The target is a DUF4258 domain-containing protein from Selenomonas.

Target sequence: MEIEDIRKVYADHGMKIVGHAERRMRERHIELYEIRDAILHGEIIEARYDEEPRPRYLILKAAKGCAPLHVILGVDWRTVDVITAYRPNPQKWDSTFRYRRD

Starting nanobody, numbered sequentially along the chain: EVQLVESGGGVVQPGRSLRLSCAASGFTISRALMHWVRQAPGKGLEWIGNIYGGGYTYYNPSLKSLVTISRDDSTNTLYLQMNSLRAEDTAIYYCARTPPYVTPGSRGYFDSWGKGTLVTVSS

Folding the sequences together gives this model.
Amino acid sequence: MEIEDIRKVYADHGMKIVGHAERRMRERHIELYEIRDAILHGEIIEARYDEEPRPRYLILKAAKGCAPLHVILGVDWRTVDVITAYRPNPQKWDSTFRYRRD
Amino acid sequence: EVQLVESGGGVVQPGRSLRLSCAASGFTISRALMHWVRQAPGKGLEWIGNIYGGGYTYYNPSLKSLVTISRDDSTNTLYLQMNSLRAEDTAIYYCARTPPYVTPGSRGYFDSWGKGTLVTVSS
């Protein structure tokens, strides 16, 4: 699934924030609008197709003057679940926040 | 070891239908993003479509009306049904798997391919 496919599912069905994702967003000071922004304007940087109940996608949203955001979505043709969100650690990710460091 | 073995190819007359099979081993097909791809003589690879998760399919728009992808999870087998075959459908047909974990460095990469099965549509 490409990012435009995810955006179409989101437009048609909205998103569901799972309970622990809601807690982690609160703990990490990540607002709902930042999740929406990541879906609408971010890019897929990783995908896992062996996950149940649906594939998971790591979305990067980075913009000038804003902290980068990572969002993990579980997506199929009818569902967008927000699994978790976090500010990527620069010791674990390269300067673009797309590639993991060793 | 991951293996993919296509079968069901052969010579068919135009207008006929054909079903290809892809027997998978070394992984569970229902937990993978699986594809059909073909290569006509002297041409590049053409993506046909895929299937993943609960059986959801996505097709090349130019082929959508002619093909159906399905799978049988109990036999770990992927299928391609092709209808109203034409001479232009003559190709080697491959099944392929997207890696279970995709990064920017592995985008657009299939980590496993079958050897292919030849379909010849001849009048």

Nothing here is measured by experiment: all structures and effects on binding are computational predictions.

## Variant 1: Y56F

If Y56F is made in the binder's CDR2, binding to the target is likely to be comparable. The tyrosine rests against target W77, and phenylalanine does the same. The two differ only by a hydroxyl, which seems to add little here. The starting sequence remains the working design.

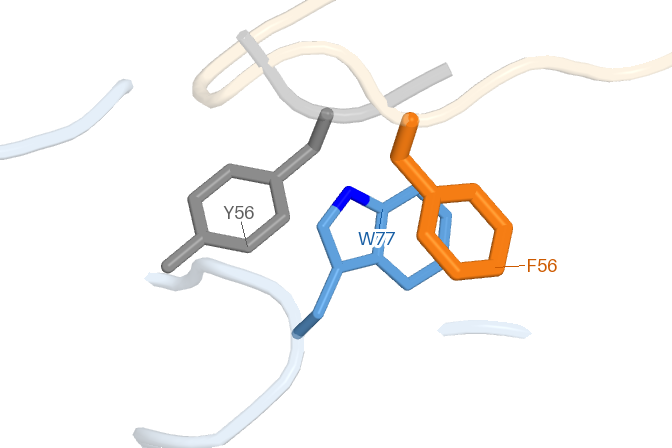
Y56F beside target W77, with the old side chain in gray, the new one in orange and the target's residues in blue. Here and below, any dashes link polar atoms that lie close in one sampled model; only those that persist from model to model count as bonds in the text.

## Variant 2: Y101N

In this model, Y101N in CDR3 appears to leave the nanobody worse at binding. The tyrosine lies against target E46 and R48 and hydrogen-bonds to target E46 and R100. With asparagine, no reliable binding pose emerges, so its contacts are unknown. A short amide probably cannot supply the reach or surface of the ring. Y101 stays.

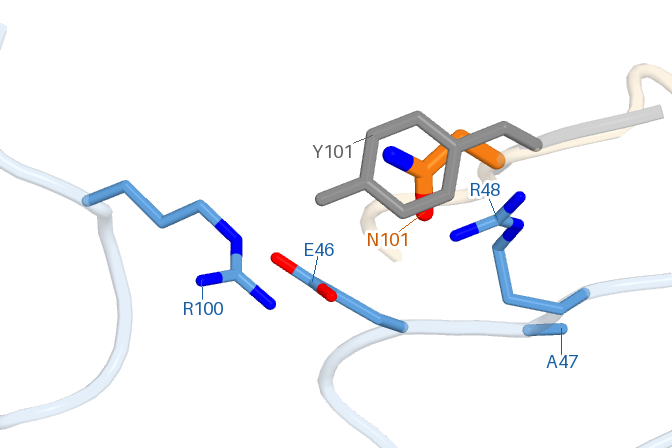
Y101N with target E46, A47, R48 and R100.

## Variant 3: Y52L

Following Y52L in CDR2, predicted binding is reduced. Binder Y52 sits against P55 and W77, both in target loops, whereas the leucine variant cannot be placed on the target with confidence. Leucine is shorter and has neither ring nor hydroxyl, which suggests that being hydrophobic is not enough here. The swap is dropped.

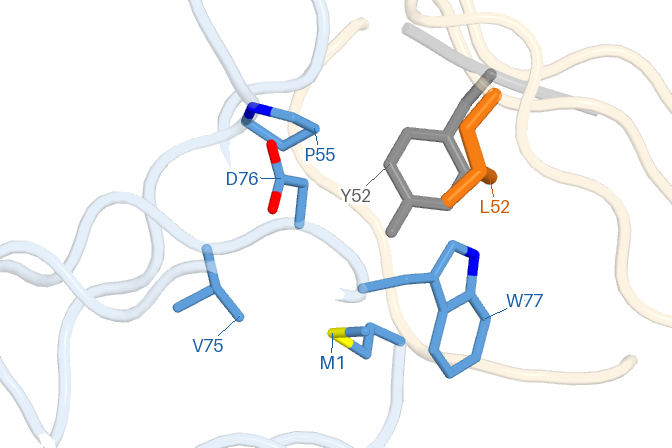
Y52L, laid onto the earlier design's pose, with target M1, P55, V75, D76 and W77.

## Variant 4: G105R

G105R, in CDR3, is expected to strengthen the complex. Glycine only grazes target Y99, while arginine settles against it. A long side chain ending in a flat, positive group suits an aromatic neighbor, so added packing and perhaps a cation–π attraction could explain the gain. G105R enters the working design.

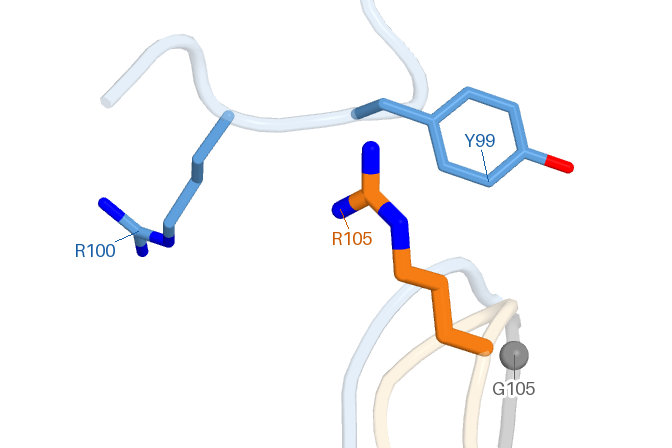
G105R with target Y99 and R100.

## Variant 5: L33P

The binder bearing L33P in CDR1 is predicted to engage the target more tightly than the working design does. Leucine and proline both touch target Y49, and the differences appear elsewhere. Binder Y52 and Y58 now meet target E2, with Y52 forming a hydrogen bond to it. Meanwhile binder Y56 leaves target W77, binder T98 leaves target Y49, and binder Y101 loses its hydrogen bond to target R100.

Proline is compact and restricts the backbone, so it may let the neighboring CDR2 sit differently against the target's N-terminus. L33P is carried forward.

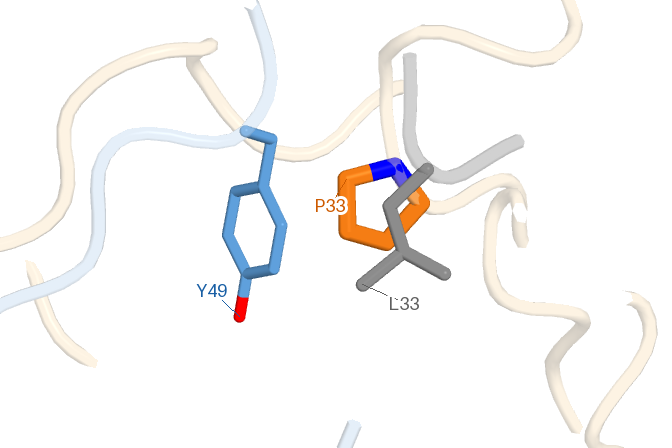
L33P with target Y49.

## Variant 6: Y58F

If we introduce Y58F in CDR2, we can expect looser binding. In the working design, Y58 touches target E2 and D5 and hydrogen-bonds to D5, a helix residue. Phenylalanine still touches D5 but has no donor for its carboxylate.

Binder Y52 also loses its packing and hydrogen bond with target E2, and binder T103 parts from target E46. A new salt bridge from binder R107 to target E2 apparently does not compensate. The hydroxyl may help hold CDR2 against this acidic patch, and the swap is not kept.

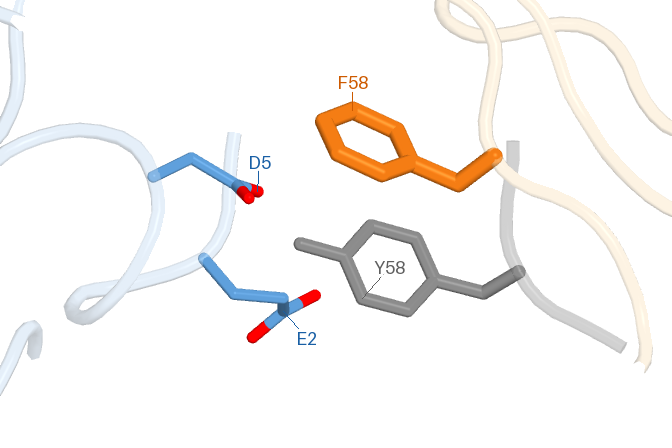
Y58F with target E2 and D5.

## Variant 7: Y52F

If Y52F is made, binding is likely to be poorer. Binder Y52 now lies among target M1, E2 and Y49 and hydrogen-bonds to E2. Phenylalanine keeps M1 and Y49 but loses E2 altogether. Since only the hydroxyl is removed, its bond to the glutamate is the likeliest source of the difference. Y52 stays.

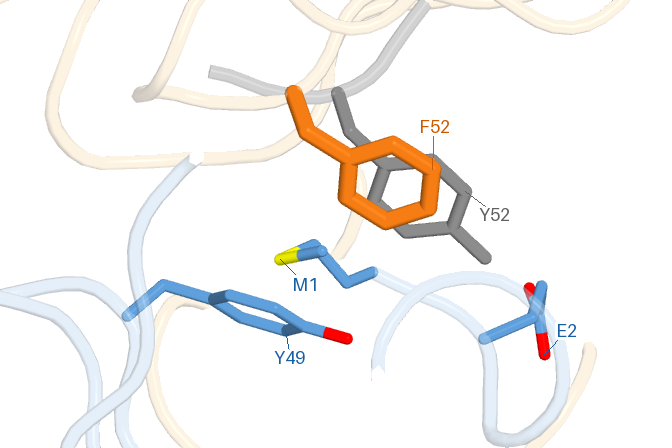
Y52F with target M1, E2 and Y49.

## Variant 8: R105D

In this model, R105D appears to leave the nanobody far worse at binding. The arginine leans on target Y99 and, in the current working design, hydrogen-bonds to the backbone of target R100. The aspartate variant yields no trustworthy pose. Aspartate is short, cannot donate that bond and brings negative charge toward a site rich in acidic residues, any of which could contribute. R105 is retained.

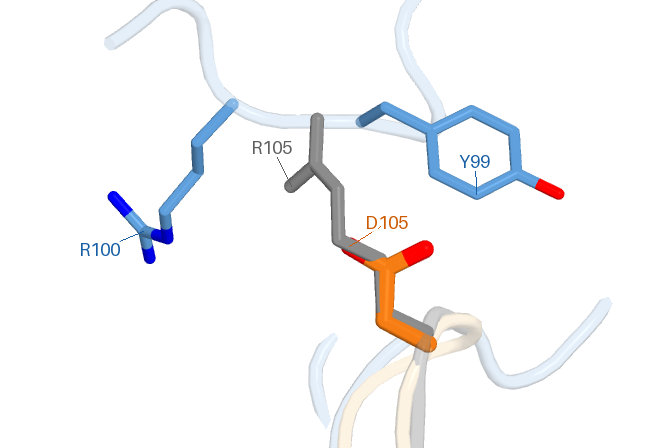
R105D with target Y99 and R100.

## Variant 9: T103R

Following T103R in CDR3, computed binding is sharply reduced. The threonine sits against target E46. Although arginine might seem a natural partner for a glutamate, the variant has no dependable placement on the target. Position 103 adjoins binder V102, whose backbone pairs with target A47, so a small, β-branched residue may support that pairing where a long one crowds it. T103 stays.

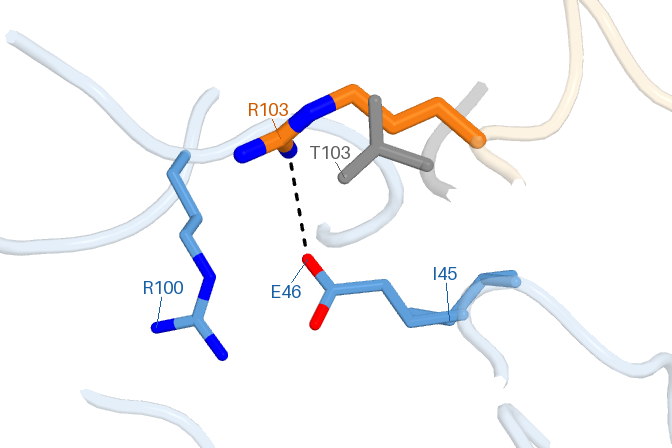
T103R with target I45, E46 and R100.

## Variant 10: Y52L and Y58F

The binder bearing both Y52L and Y58F is predicted to engage the target far less tightly than the working design does. Together these CDR2 tyrosines cover target M1, E2, D5 and Y49, with hydrogen bonds to E2 and D5. The variant's pose is too uncertain to read. Each swap was unfavorable alone, though Y52L was tried on an earlier design, and the pair plausibly strips CDR2 of its polar anchors. Neither is kept.

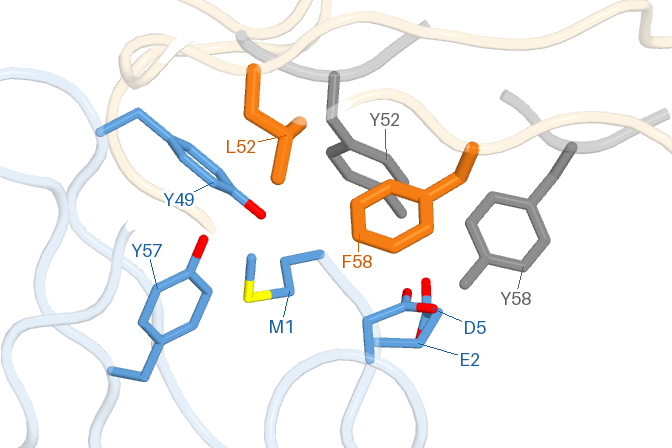
Y52L and Y58F with target M1, E2, D5, Y49 and Y57.

## Variant 11: Y101I

If we introduce Y101I, the prediction is looser binding. Isoleucine preserves the contact with target R48 but gives up the tyrosine's packing and hydrogen bond with target E46. Binder Y52 also slips away from target Y49. A short aliphatic side chain seems unable to span these charged strand residues as tyrosine does. The working design is unchanged.

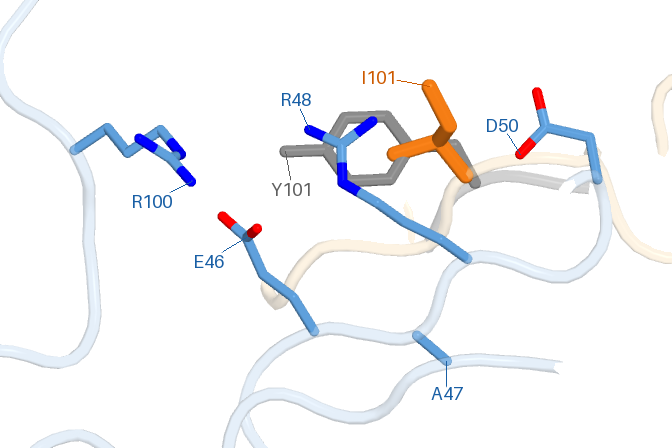
Y101I with target E46, A47, R48, D50 and R100.

## Variant 12: Y101V

If Y101V is made, binding is likely to be poorer. Like isoleucine, valine touches target R48 and misses target E46. This time no other contacts shift, which points more directly to the lost interaction with E46. Y101 stays, having outperformed both polar and hydrophobic smaller residues in the predictions.

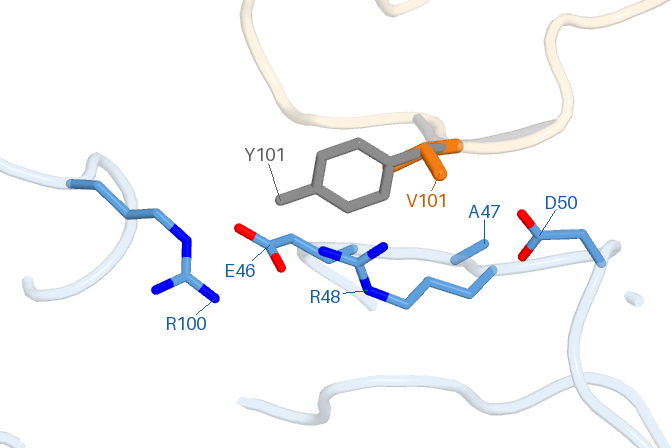
Y101V with target E46, A47, R48, D50 and R100.

## Variant 13: Y58H and P104I

Together, Y58H in CDR2 and P104I in CDR3 are expected to strengthen the complex greatly. Histidine keeps the tyrosine's contact with target E2 and its hydrogen bond to target D5, though it no longer packs against D5. Isoleucine touches target I45, R98 and Y99, as proline did, and adds a backbone-to-backbone hydrogen bond with I45. Elsewhere, binder T98 returns to target Y49 and binder Y101 regains its bond to target R100.

Proline has no amide hydrogen, so replacing it frees a backbone donor that can extend CDR3's pairing with the target strand. That is a plausible reason for the gain, but neither swap is tried alone, so the credit belongs to the pair. Both enter the working design.

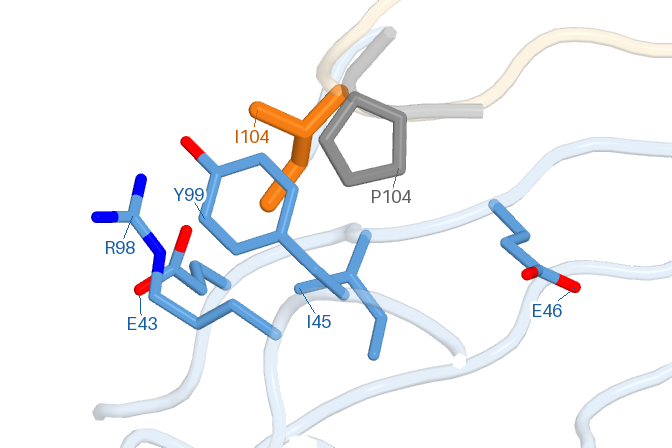
P104I with target E43, I45, E46, R98 and Y99.

## Variant 14: R105Y

In this model, R105Y appears to leave the nanobody worse at binding. Tyrosine lies against target Y99, as arginine does, while binder Y101 loses its hydrogen bond to target R100. That bond also vanished with the favorable L33P, so it is a weak explanation by itself. Losing the positive charge or flexibility of arginine may matter more. R105 stays.

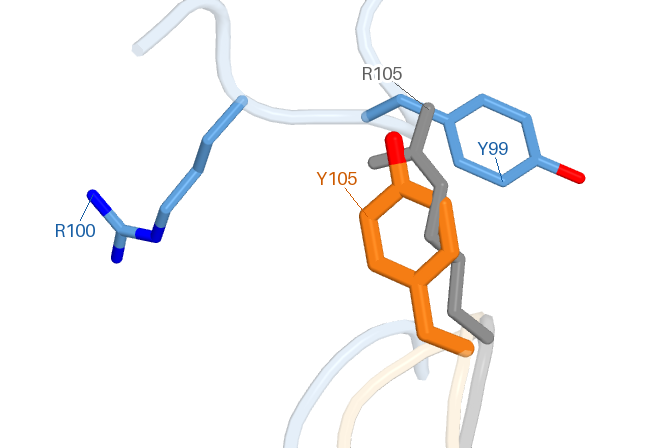
R105Y with target Y99 and R100.

## Variant 15: Y52W

Following Y52W, predicted binding is reduced. Tryptophan keeps target M1 and reaches target D5, but loses the contacts with target Y49 and E2, including the hydrogen bond. The larger indole probably cannot sit where tyrosine does or aim its donor at E2. The swap is dropped.

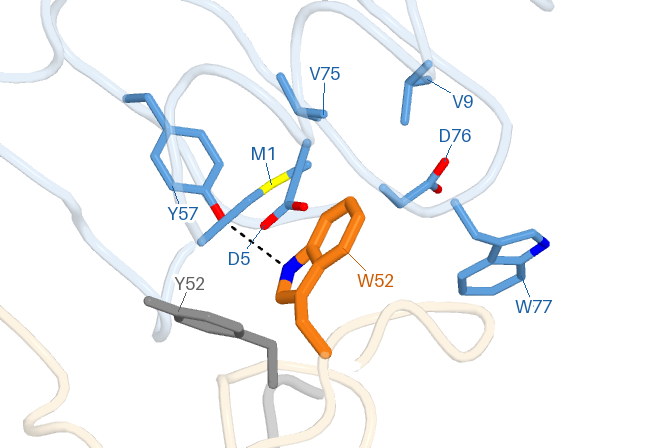
Y52W with target M1, D5, V9, Y57, V75, D76 and W77.

## Variant 16: R105K

R105K is expected to leave the strength of the complex about the same. Lysine rests on target Y99 just as arginine does. Set beside glycine, aspartate and tyrosine, this suggests that a long, positive side chain matters more than the guanidinium group in particular. With no clear gain, the working design keeps arginine.

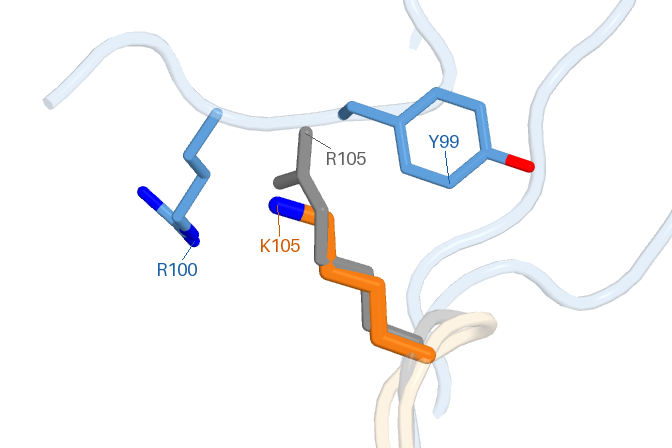
R105K with target Y99 and R100.

## Variant 17: I29F

The binder bearing I29F in CDR1 is predicted to engage the target more tightly than the working design does. Neither residue makes lasting contact with the target. Nearby, however, binder R31 gains hydrogen bonds to the backbone of target Y49 and P53, while binder Y101 loses its bond to target R100. The effect seems indirect: phenylalanine may repack CDR1 so that R31 fits the target loop better. I29F is kept.

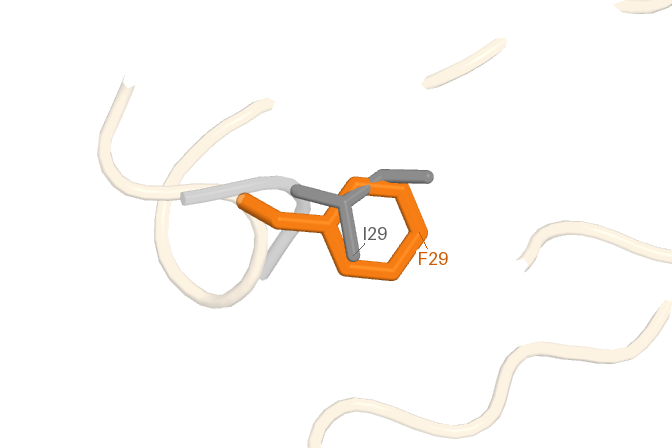
I29F, with no target residue close enough to be drawn.

## The resulting design

The best design overall carries I29F, L33P, Y58H, P104I and G105R. It is predicted to bind far better than the start, and its interface is modelled with confidence.

Final sequence: EVQLVESGGGVVQPGRSLRLSCAASGFTFSRAPMHWVRQAPGKGLEWIGNIYGGGYTHYNPSLKSLVTISRDDSTNTLYLQMNSLRAEDTAIYYCARTPPYVTIRSRGYFDSWGKGTLVTVSS

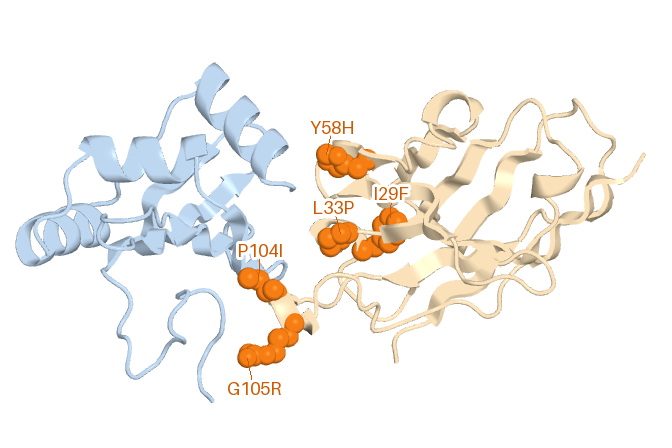
The final complex, with the target in pale blue, the binder in pale orange and the side chains that differ from the start as orange spheres.

## What this target wants

The predictions favor a CDR3 that pairs backbone to backbone with the target: binder P100 with target Y49, V102 with A47, and I104 with I45. Binder R107 adds a hydrogen bond to the backbone of target I44. Along this stretch, they favor tyrosine at 101 to span target E46 and R48, the small threonine at 103, and arginine or lysine at 105 against target Y99. A hydrophobic residue with a free backbone NH appears to suit 104, though that evidence is shared with Y58H.

In CDR2, they favor rings that can hydrogen-bond to the target's acidic N-terminal residues: tyrosine at 52 for E2, and histidine or tyrosine at 58 for D5. Binder position 56 accepts tyrosine or phenylalanine, at least in the starting design. In CDR1, they favor proline at 33 against target Y49 and phenylalanine at 29. The latter seems to support binder R31, which bonds to the target loop's backbone and forms a salt bridge with target E52.

The predictions argue against asparagine, isoleucine or valine at binder position 101, against leucine, phenylalanine or tryptophan at 52, and against phenylalanine at 58 or glycine or tyrosine at 105. The largest predicted losses come from aspartate at 105, arginine at 103, and Y52L combined with Y58F.